The target is an LTD domain-containing protein from Halobacteriales: MTVARLDAEDEVVVLRNAGGRPLDLDGYAVDFDDGQQYTFSRYVLNPGETVTLYTGRGDDAGAERYAGFFYPVINDAGDTVLVEDPSGRIVVAHQASAGTTTADG

The starting nanobody, numbered sequentially along its chain, is: QVKLQQSGGGLVQPGGSLRLSCAASESIASANAAGWYRQAPGNQRELVATIFRKGRLYYADSVKGRFTISRDNAKNTVYLQMNNLEPGDTAVYYCNLAINYRREPQEVYWGQGTQVTVSS

Predicted starting complex, target first:
């Protein structure tokens, strides 16, 4: 799993399954610097596919998910995004720079 | 259940100042974020300012340089200092508190609202 996009202006995180096997996101969690966390429900991400996580409010649809926060979560000055697997193991650690819209881990 | 009791507000002339308070019934030290929102008649509720647990601050562009959010964990209170008020700041102001436990949905609590009116 990799971070395909981390964007503080749009408040979005895009995750890609960079592995060779389907990945069920159930129990995977995204952690932000100030302790906010979003935990995925069941969603199978096939190799090469992406899921889009908006930090704000909206209705989930297709490969889009909404964390439901009432405020901007991603720090404009830079943020470290962690992804935990269902057991709590850190499987992604990604640092964004201010003004950067795309990163590949 | 966390309860939020708001105070402050009222009627002021343009250029005036007000300080809003939001007292929580329980400790706010564990809250990931606390914030102020406002709603003018006919509009949706909009974010004004947020203070995060680690001290990061956010302000809406319309209030930058005029409003200051702060908190006092010993008093379980969040403040909004509003300076150089303009008629466009007229709204009901709501505080909120957001608590995020590991692997749990976020809990969000709202205050009852405080009217701020800026009029000559």
């Amino acid at each position: 799993m990799t971070v395909a996009r981390l964007d503080a202006e749009d408040e979005v995180v895009v995750l890609r399954n960079a592995g060779g096997r389907p990945l069920d996101l159930d129990g995977y969690a995204v952690d932000f610097d100030d302790g906010q966390q979003y935990t995925f429900s069941r969603y199978v991400l096939n190799p090469g596919e992406t899921v889009t996580l908006y930090t704000g409010r909206g209705d989930d649809a297709g490969a889009e998910r909404y964390a439901g926060f009432f405020y901007p979560v991603i720090n404009d000055a830079g943020d470290t995004v962690l992804v935990e697997d269902p057991s709590g193991r850190i499987v992604v650690a990604h640092q964004a720079s201010a003004g950067t819209t795309t990163a590949d881990g | 259940q966390v309860k939020l009791q708001q105070s402050g507000g009222g009627l002021v002339q343009p250029g005036g100042s007000l300080r809003l308070s939001c007292a929580a019934s329980e400790s706010i030290a564990s809250a990931n974020a606390a914030g102020w929102y406002r709603q003018a008649p006919g509009n949706q509720r909009e974010l004004v300012a947020t203070i995060f647990r680690k001290g990061r601050l956010y302000y809406a562009d319309s209030v930058k340089g005029r409003f200051t959010i702060s908190r006092d964990n010993a008093k379980n209170t969040v403040y909004l200092q509003m300076n150089n008020l303009e008629p466009g700041d007229t709204a009901v102001y709501y505080c909120n508190l957001a608590i995020n436990y590991r692997r749990e949905p976020q809990e969000v609590y709202w205050g009852q609202g405080t009217q701020v009116t800026v009029s000559s």

Every structure and every effect on binding described here is a computational prediction, not a measurement.

R103K, in CDR3, is predicted to impair binding. The arginine forms a salt bridge with target E84, hydrogen-bonds to the target backbone at G27 and D85, and rests against target P86. Lysine keeps the salt bridge and the G27 bond but loses the other two contacts. Charge alone seems insufficient where arginine's branched tip can serve several partners, and R103 stays.

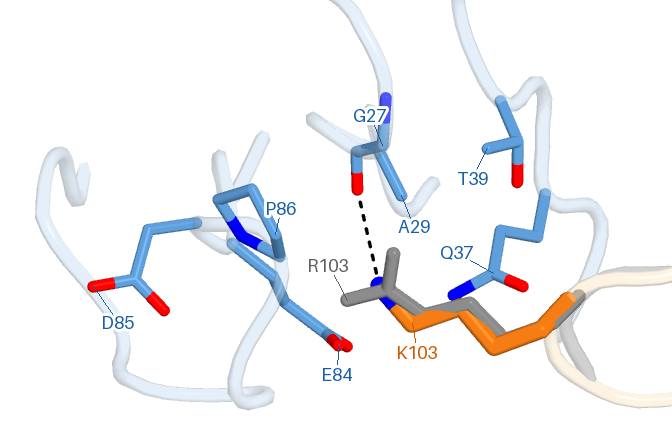
R103K is shown with the old side chain in gray, the new one in orange, and target residues including G27, E84 and D85 in blue. The close-ups each come from a single predicted structure, whose polar contacts are dashed; the text follows the consensus of the predictions, so the two can differ.

N32R/R53K/Y58R is a far poorer predicted binder than the starting design. Originally, binder N32 in CDR1 bonds to the backbone of target D34 and G35, while in CDR2, R53 grazes those same residues and Y58 lies against target P72. The variant cannot be placed reliably on the target, and no single edit can be blamed.

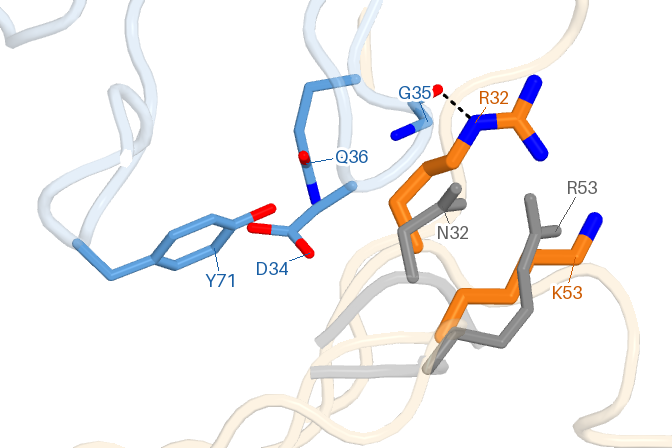
N32R and R53K appear beside target D34, G35, Q36 and Y71.

K54W, in CDR2, leaves predicted binding about the same and is not adopted. Lysine hydrogen-bonds to the backbone of target D33, whereas tryptophan only brushes D33 and D34, so that bond appears dispensable.

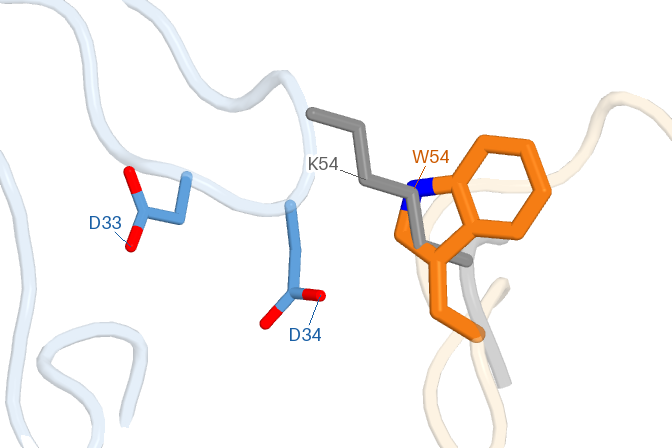
K54W is shown near target D33 and D34.

F52L/R102Y/V108N is predicted to improve binding and becomes the current lead. In CDR2, leucine touches target D34 and Y71 as phenylalanine does. In CDR3, tyrosine replaces a salt bridge to target E84 with a hydrogen bond and packing against target Q37 and E84, while asparagine keeps valine's contact with target F70. Binder K54 also gains contacts with target D34. Because the edits arrive together, the credit belongs to the set.

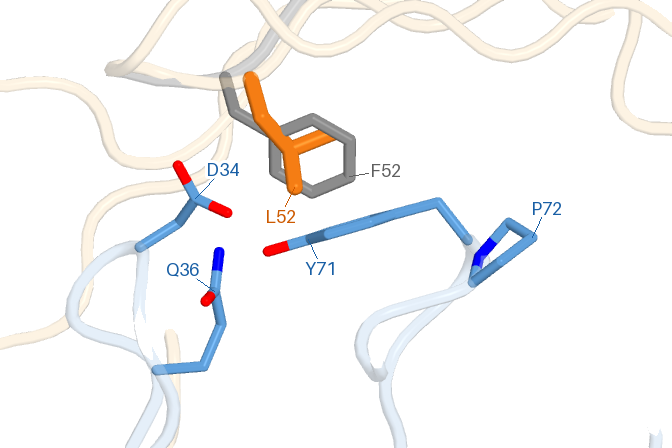
F52L is drawn with target D34, Q36, Y71 and P72.

With T50L/L52N/K54L, all in CDR2, predicted binding is severely impaired. In the current lead, T50 and L52 both touch target Y71, and K54 bonds to target D33 and D34. The variant has no dependable bound arrangement. Adding bulk and polarity around the target's ring may be disruptive, but the individual effects cannot be separated.

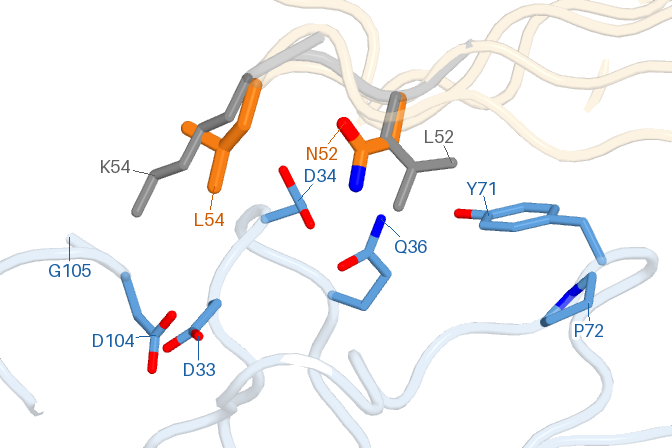
L52N and K54L are overlaid on the earlier design's pose, near target D33, D34 and Y71.

Q106E, in CDR3, makes a much poorer predicted binder. The glutamine lies against target F69 and Y71 and hydrogen-bonds to Y71. Glutamate has nearly the same shape but adds a negative charge. This variant yields no trustworthy complex, so there are no new contacts to explain the loss.

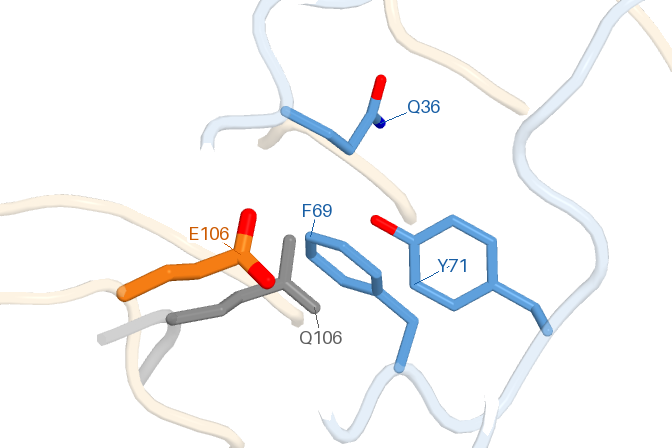
Q106E is overlaid on the earlier design's pose, beside target Q36, F69 and Y71.

Y102R restores the original arginine, with little change in predicted binding. The salt bridge to target E84 returns in place of tyrosine's hydrogen bond and packing, and the two arrangements seem comparable. This suggests that the earlier gain owes more to F52L, V108N or both. The current lead keeps Y102.

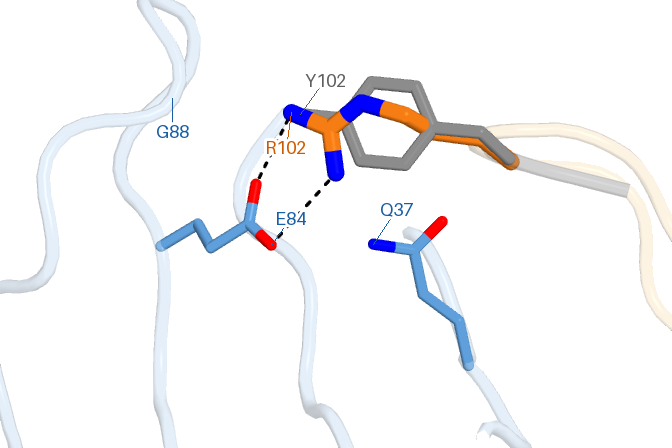
Y102R appears with target Q37, E84 and G88.

Y58R, in CDR2, is neither a better nor a poorer predicted binder, so tyrosine stays. Arginine preserves the contact with target P72 and adds a hydrogen bond to the backbone of target I74. Meanwhile, binder R56 trades its bond to target V73 for one to N75, so the changes may roughly cancel.

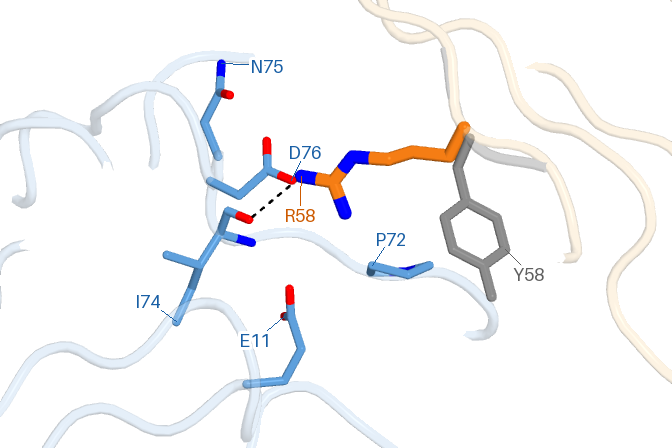
Y58R is shown alongside target P72, I74 and N75.

N32K is predicted to impair binding greatly. The compact CDR1 asparagine hydrogen-bonds to the backbone of target D34, and with lysine the nanobody finds no convincing placement. The earlier variant containing N32R fares similarly, which suggests that a long, positive side chain fits badly here despite the nearby target acids.

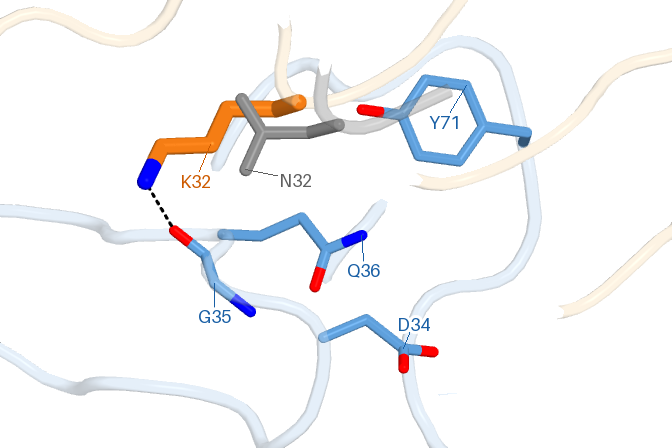
N32K is drawn next to target D34, G35, Q36 and Y71.

Y102Q gives a poorer predicted binder. Tyrosine engages target Q37 and E84, but glutamine only skims Q37 and loses E84. Since tyrosine and arginine both reach E84 and perform alike, that reach is probably what matters at this CDR3 position.

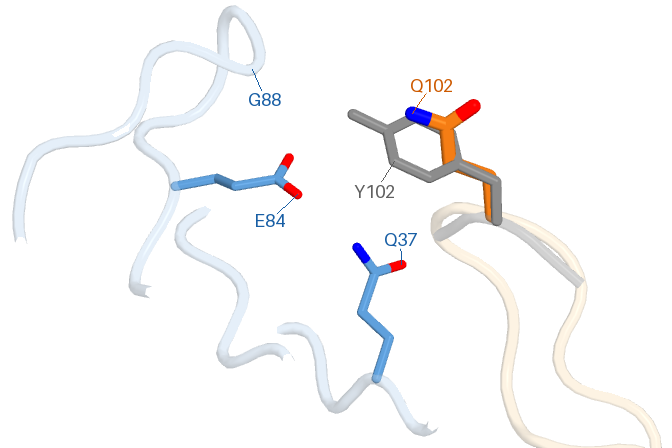
Y102Q is shown near target Q37, E84 and G88.

N100Q, in CDR3, improves predicted binding and joins the current lead. Both amides hydrogen-bond to the backbone of target Q37, in a strand, although the longer glutamine gives up contact with target Q36. Nearby, binder N32 loses its bond to target D34 and settles against G35. The extra length may allow a more comfortable fit, but the contacts do not clearly explain the gain.

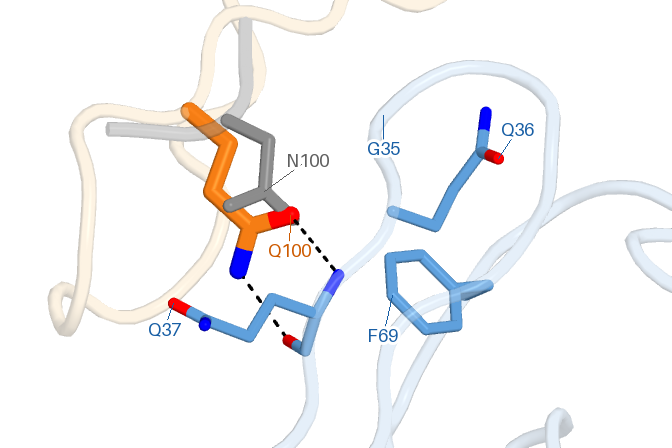
N100Q appears beside target G35, Q36, Q37 and F69.

A33T, in CDR1, is predicted to impair binding. Alanine and threonine both touch target Y71, but with threonine present, binder T50 loses its contact with that ring. A larger, branched side chain may disturb an already snug fit.

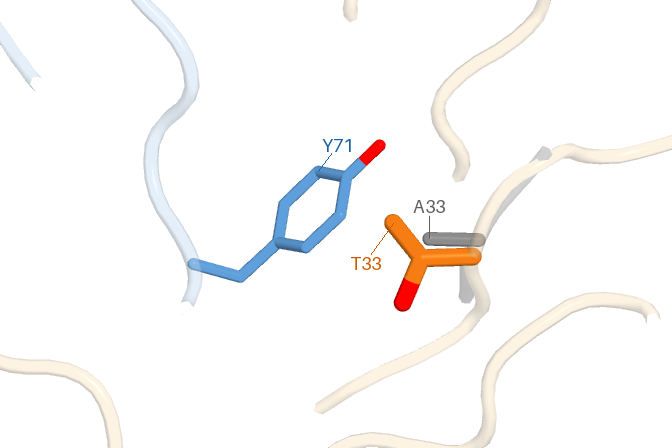
A33T is shown with target Y71.

R56K/Q100H/Y102F is a far poorer predicted binder. In the current lead, R56 in CDR2 forms a salt bridge with target D34 and bonds to the backbone of target V73, while Q100 and Y102 bond to target Q37 and E84, respectively. No reliable complex emerges for the variant. Each edit looks mild, but all alter or remove a hydrogen-bonding group, and any of them could be responsible.

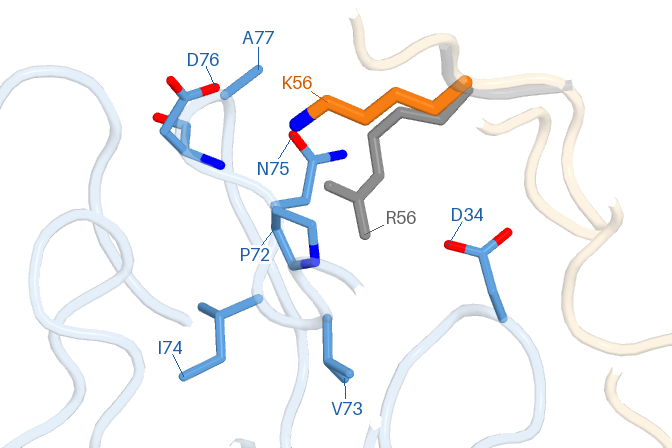
R56K is overlaid on the earlier design's pose, near target D34, V73 and N75.

Q106E, made this time with Q100 in the binder, is predicted to improve binding and is carried forward. Glutamate keeps glutamine's packing against target F69 and Y71 and its hydrogen bond to Y71, while binder N32 exchanges a bond to target G35 for contact with Q36. A carboxylate is a good acceptor for a tyrosine hydroxyl, but that cannot explain why the same edit fares so badly earlier. The two backgrounds differ only by N100Q, so the effect may depend on that residue or partly reflect uncertainty in the predictions.

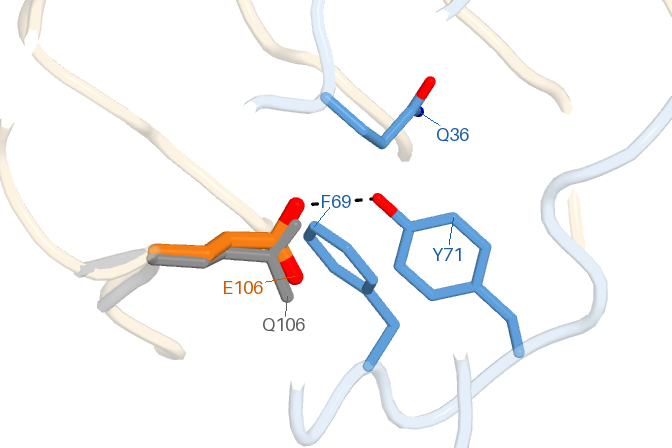
Q106E is drawn beside target Q36, F69 and Y71.

Q100E sharply impairs predicted binding. Glutamate still touches target Q37 and bonds to its backbone, but binder N32 loses its packing against target G35 and Q36, and binder K54 loses a bond to target D34. Unlike either amide tried here, glutamate is charged and its side chain cannot donate a hydrogen bond. It may be unwelcome against an acidic target, especially with E106 in the same binder loop.

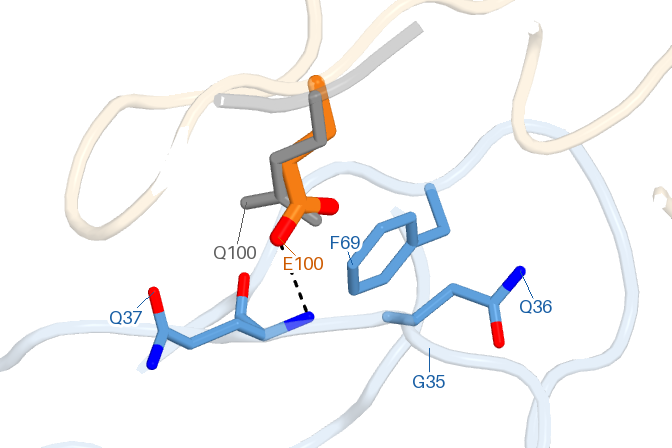
Q100E is shown with target G35, Q36, Q37 and F69.

R53K, in CDR2, makes no appreciable difference to predicted binding and is not kept. Arginine rests against target D34, whereas lysine only grazes D34 and G35. The charge is preserved, and the closer contact seems to add little.

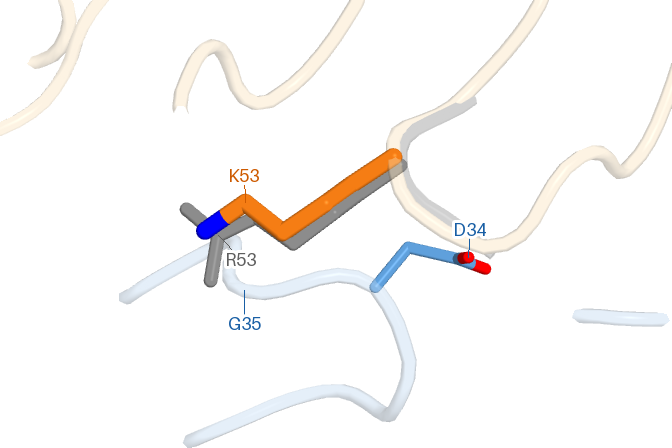
R53K appears near target D34 and G35.

L52V is about as good a predicted binder as the current lead, which retains leucine. Valine maintains the contacts with target D34 and Y71, so a smaller hydrophobic side chain appears sufficient at this CDR2 position.

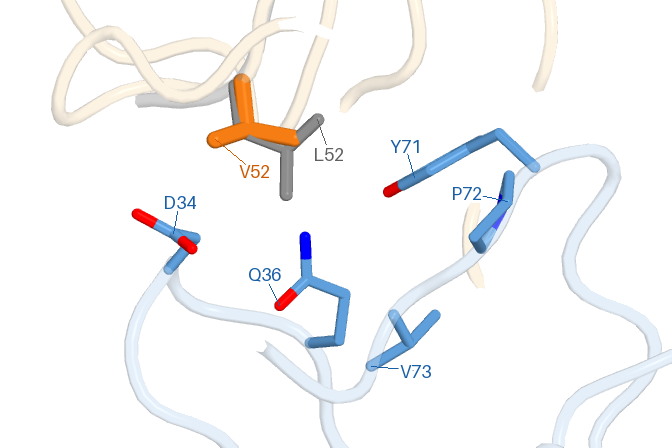
L52V is drawn with target D34, Y71 and P72.

The best design overall, a far better predicted binder than the start, carries F52L/N100Q/R102Y/Q106E/V108N: QVKLQQSGGGLVQPGGSLRLSCAASESIASANAAGWYRQAPGNQRELVATILRKGRLYYADSVKGRFTISRDNAKNTVYLQMNNLEPGDTAVYYCNLAIQYYREPEENYWGQGTQVTVSS

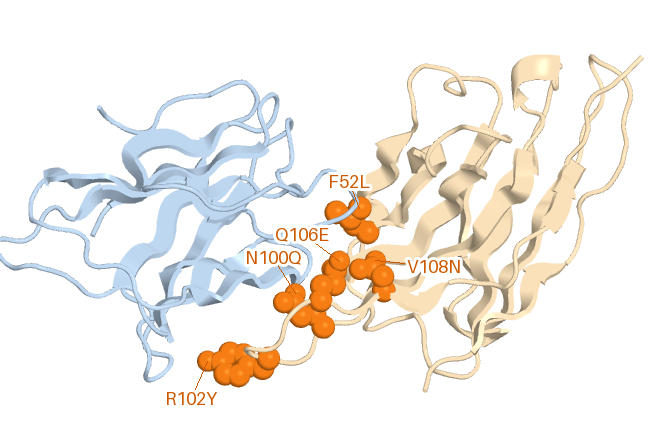
The final complex is shown with the target in pale blue, the binder in pale orange, and side chains that differ from the start as orange spheres.

The predictions favor a binder that surrounds the target's aromatic loop from F69 to P72. Binder A33, L47, T50 and L52 enclose target Y71, with alanine preferred over threonine at 33 and either leucine or valine suitable at 52. Framework Y37 and W110 join binder N108 against target F70. Binder position 106 hydrogen-bonds to target Y71, with glutamate favored only in the design that also has Q100.

Around this core, the predictions favor specific polar side chains on the binder: glutamine at 100 for the backbone of target Q37, tyrosine or arginine at 102 to reach target E84, and arginine at 103 to engage both E84 and the target backbone. Binder R56 pairs with target D34, though it is never edited alone, while positions 53, 54 and 58 tolerate the single edits tried. The changes to avoid, by these predictions, are a long positive side chain at binder position 32, a negative charge at 100, glutamine at 102 and lysine at 103, along with the combinations T50L/L52N/K54L and R56K/Q100H/Y102F.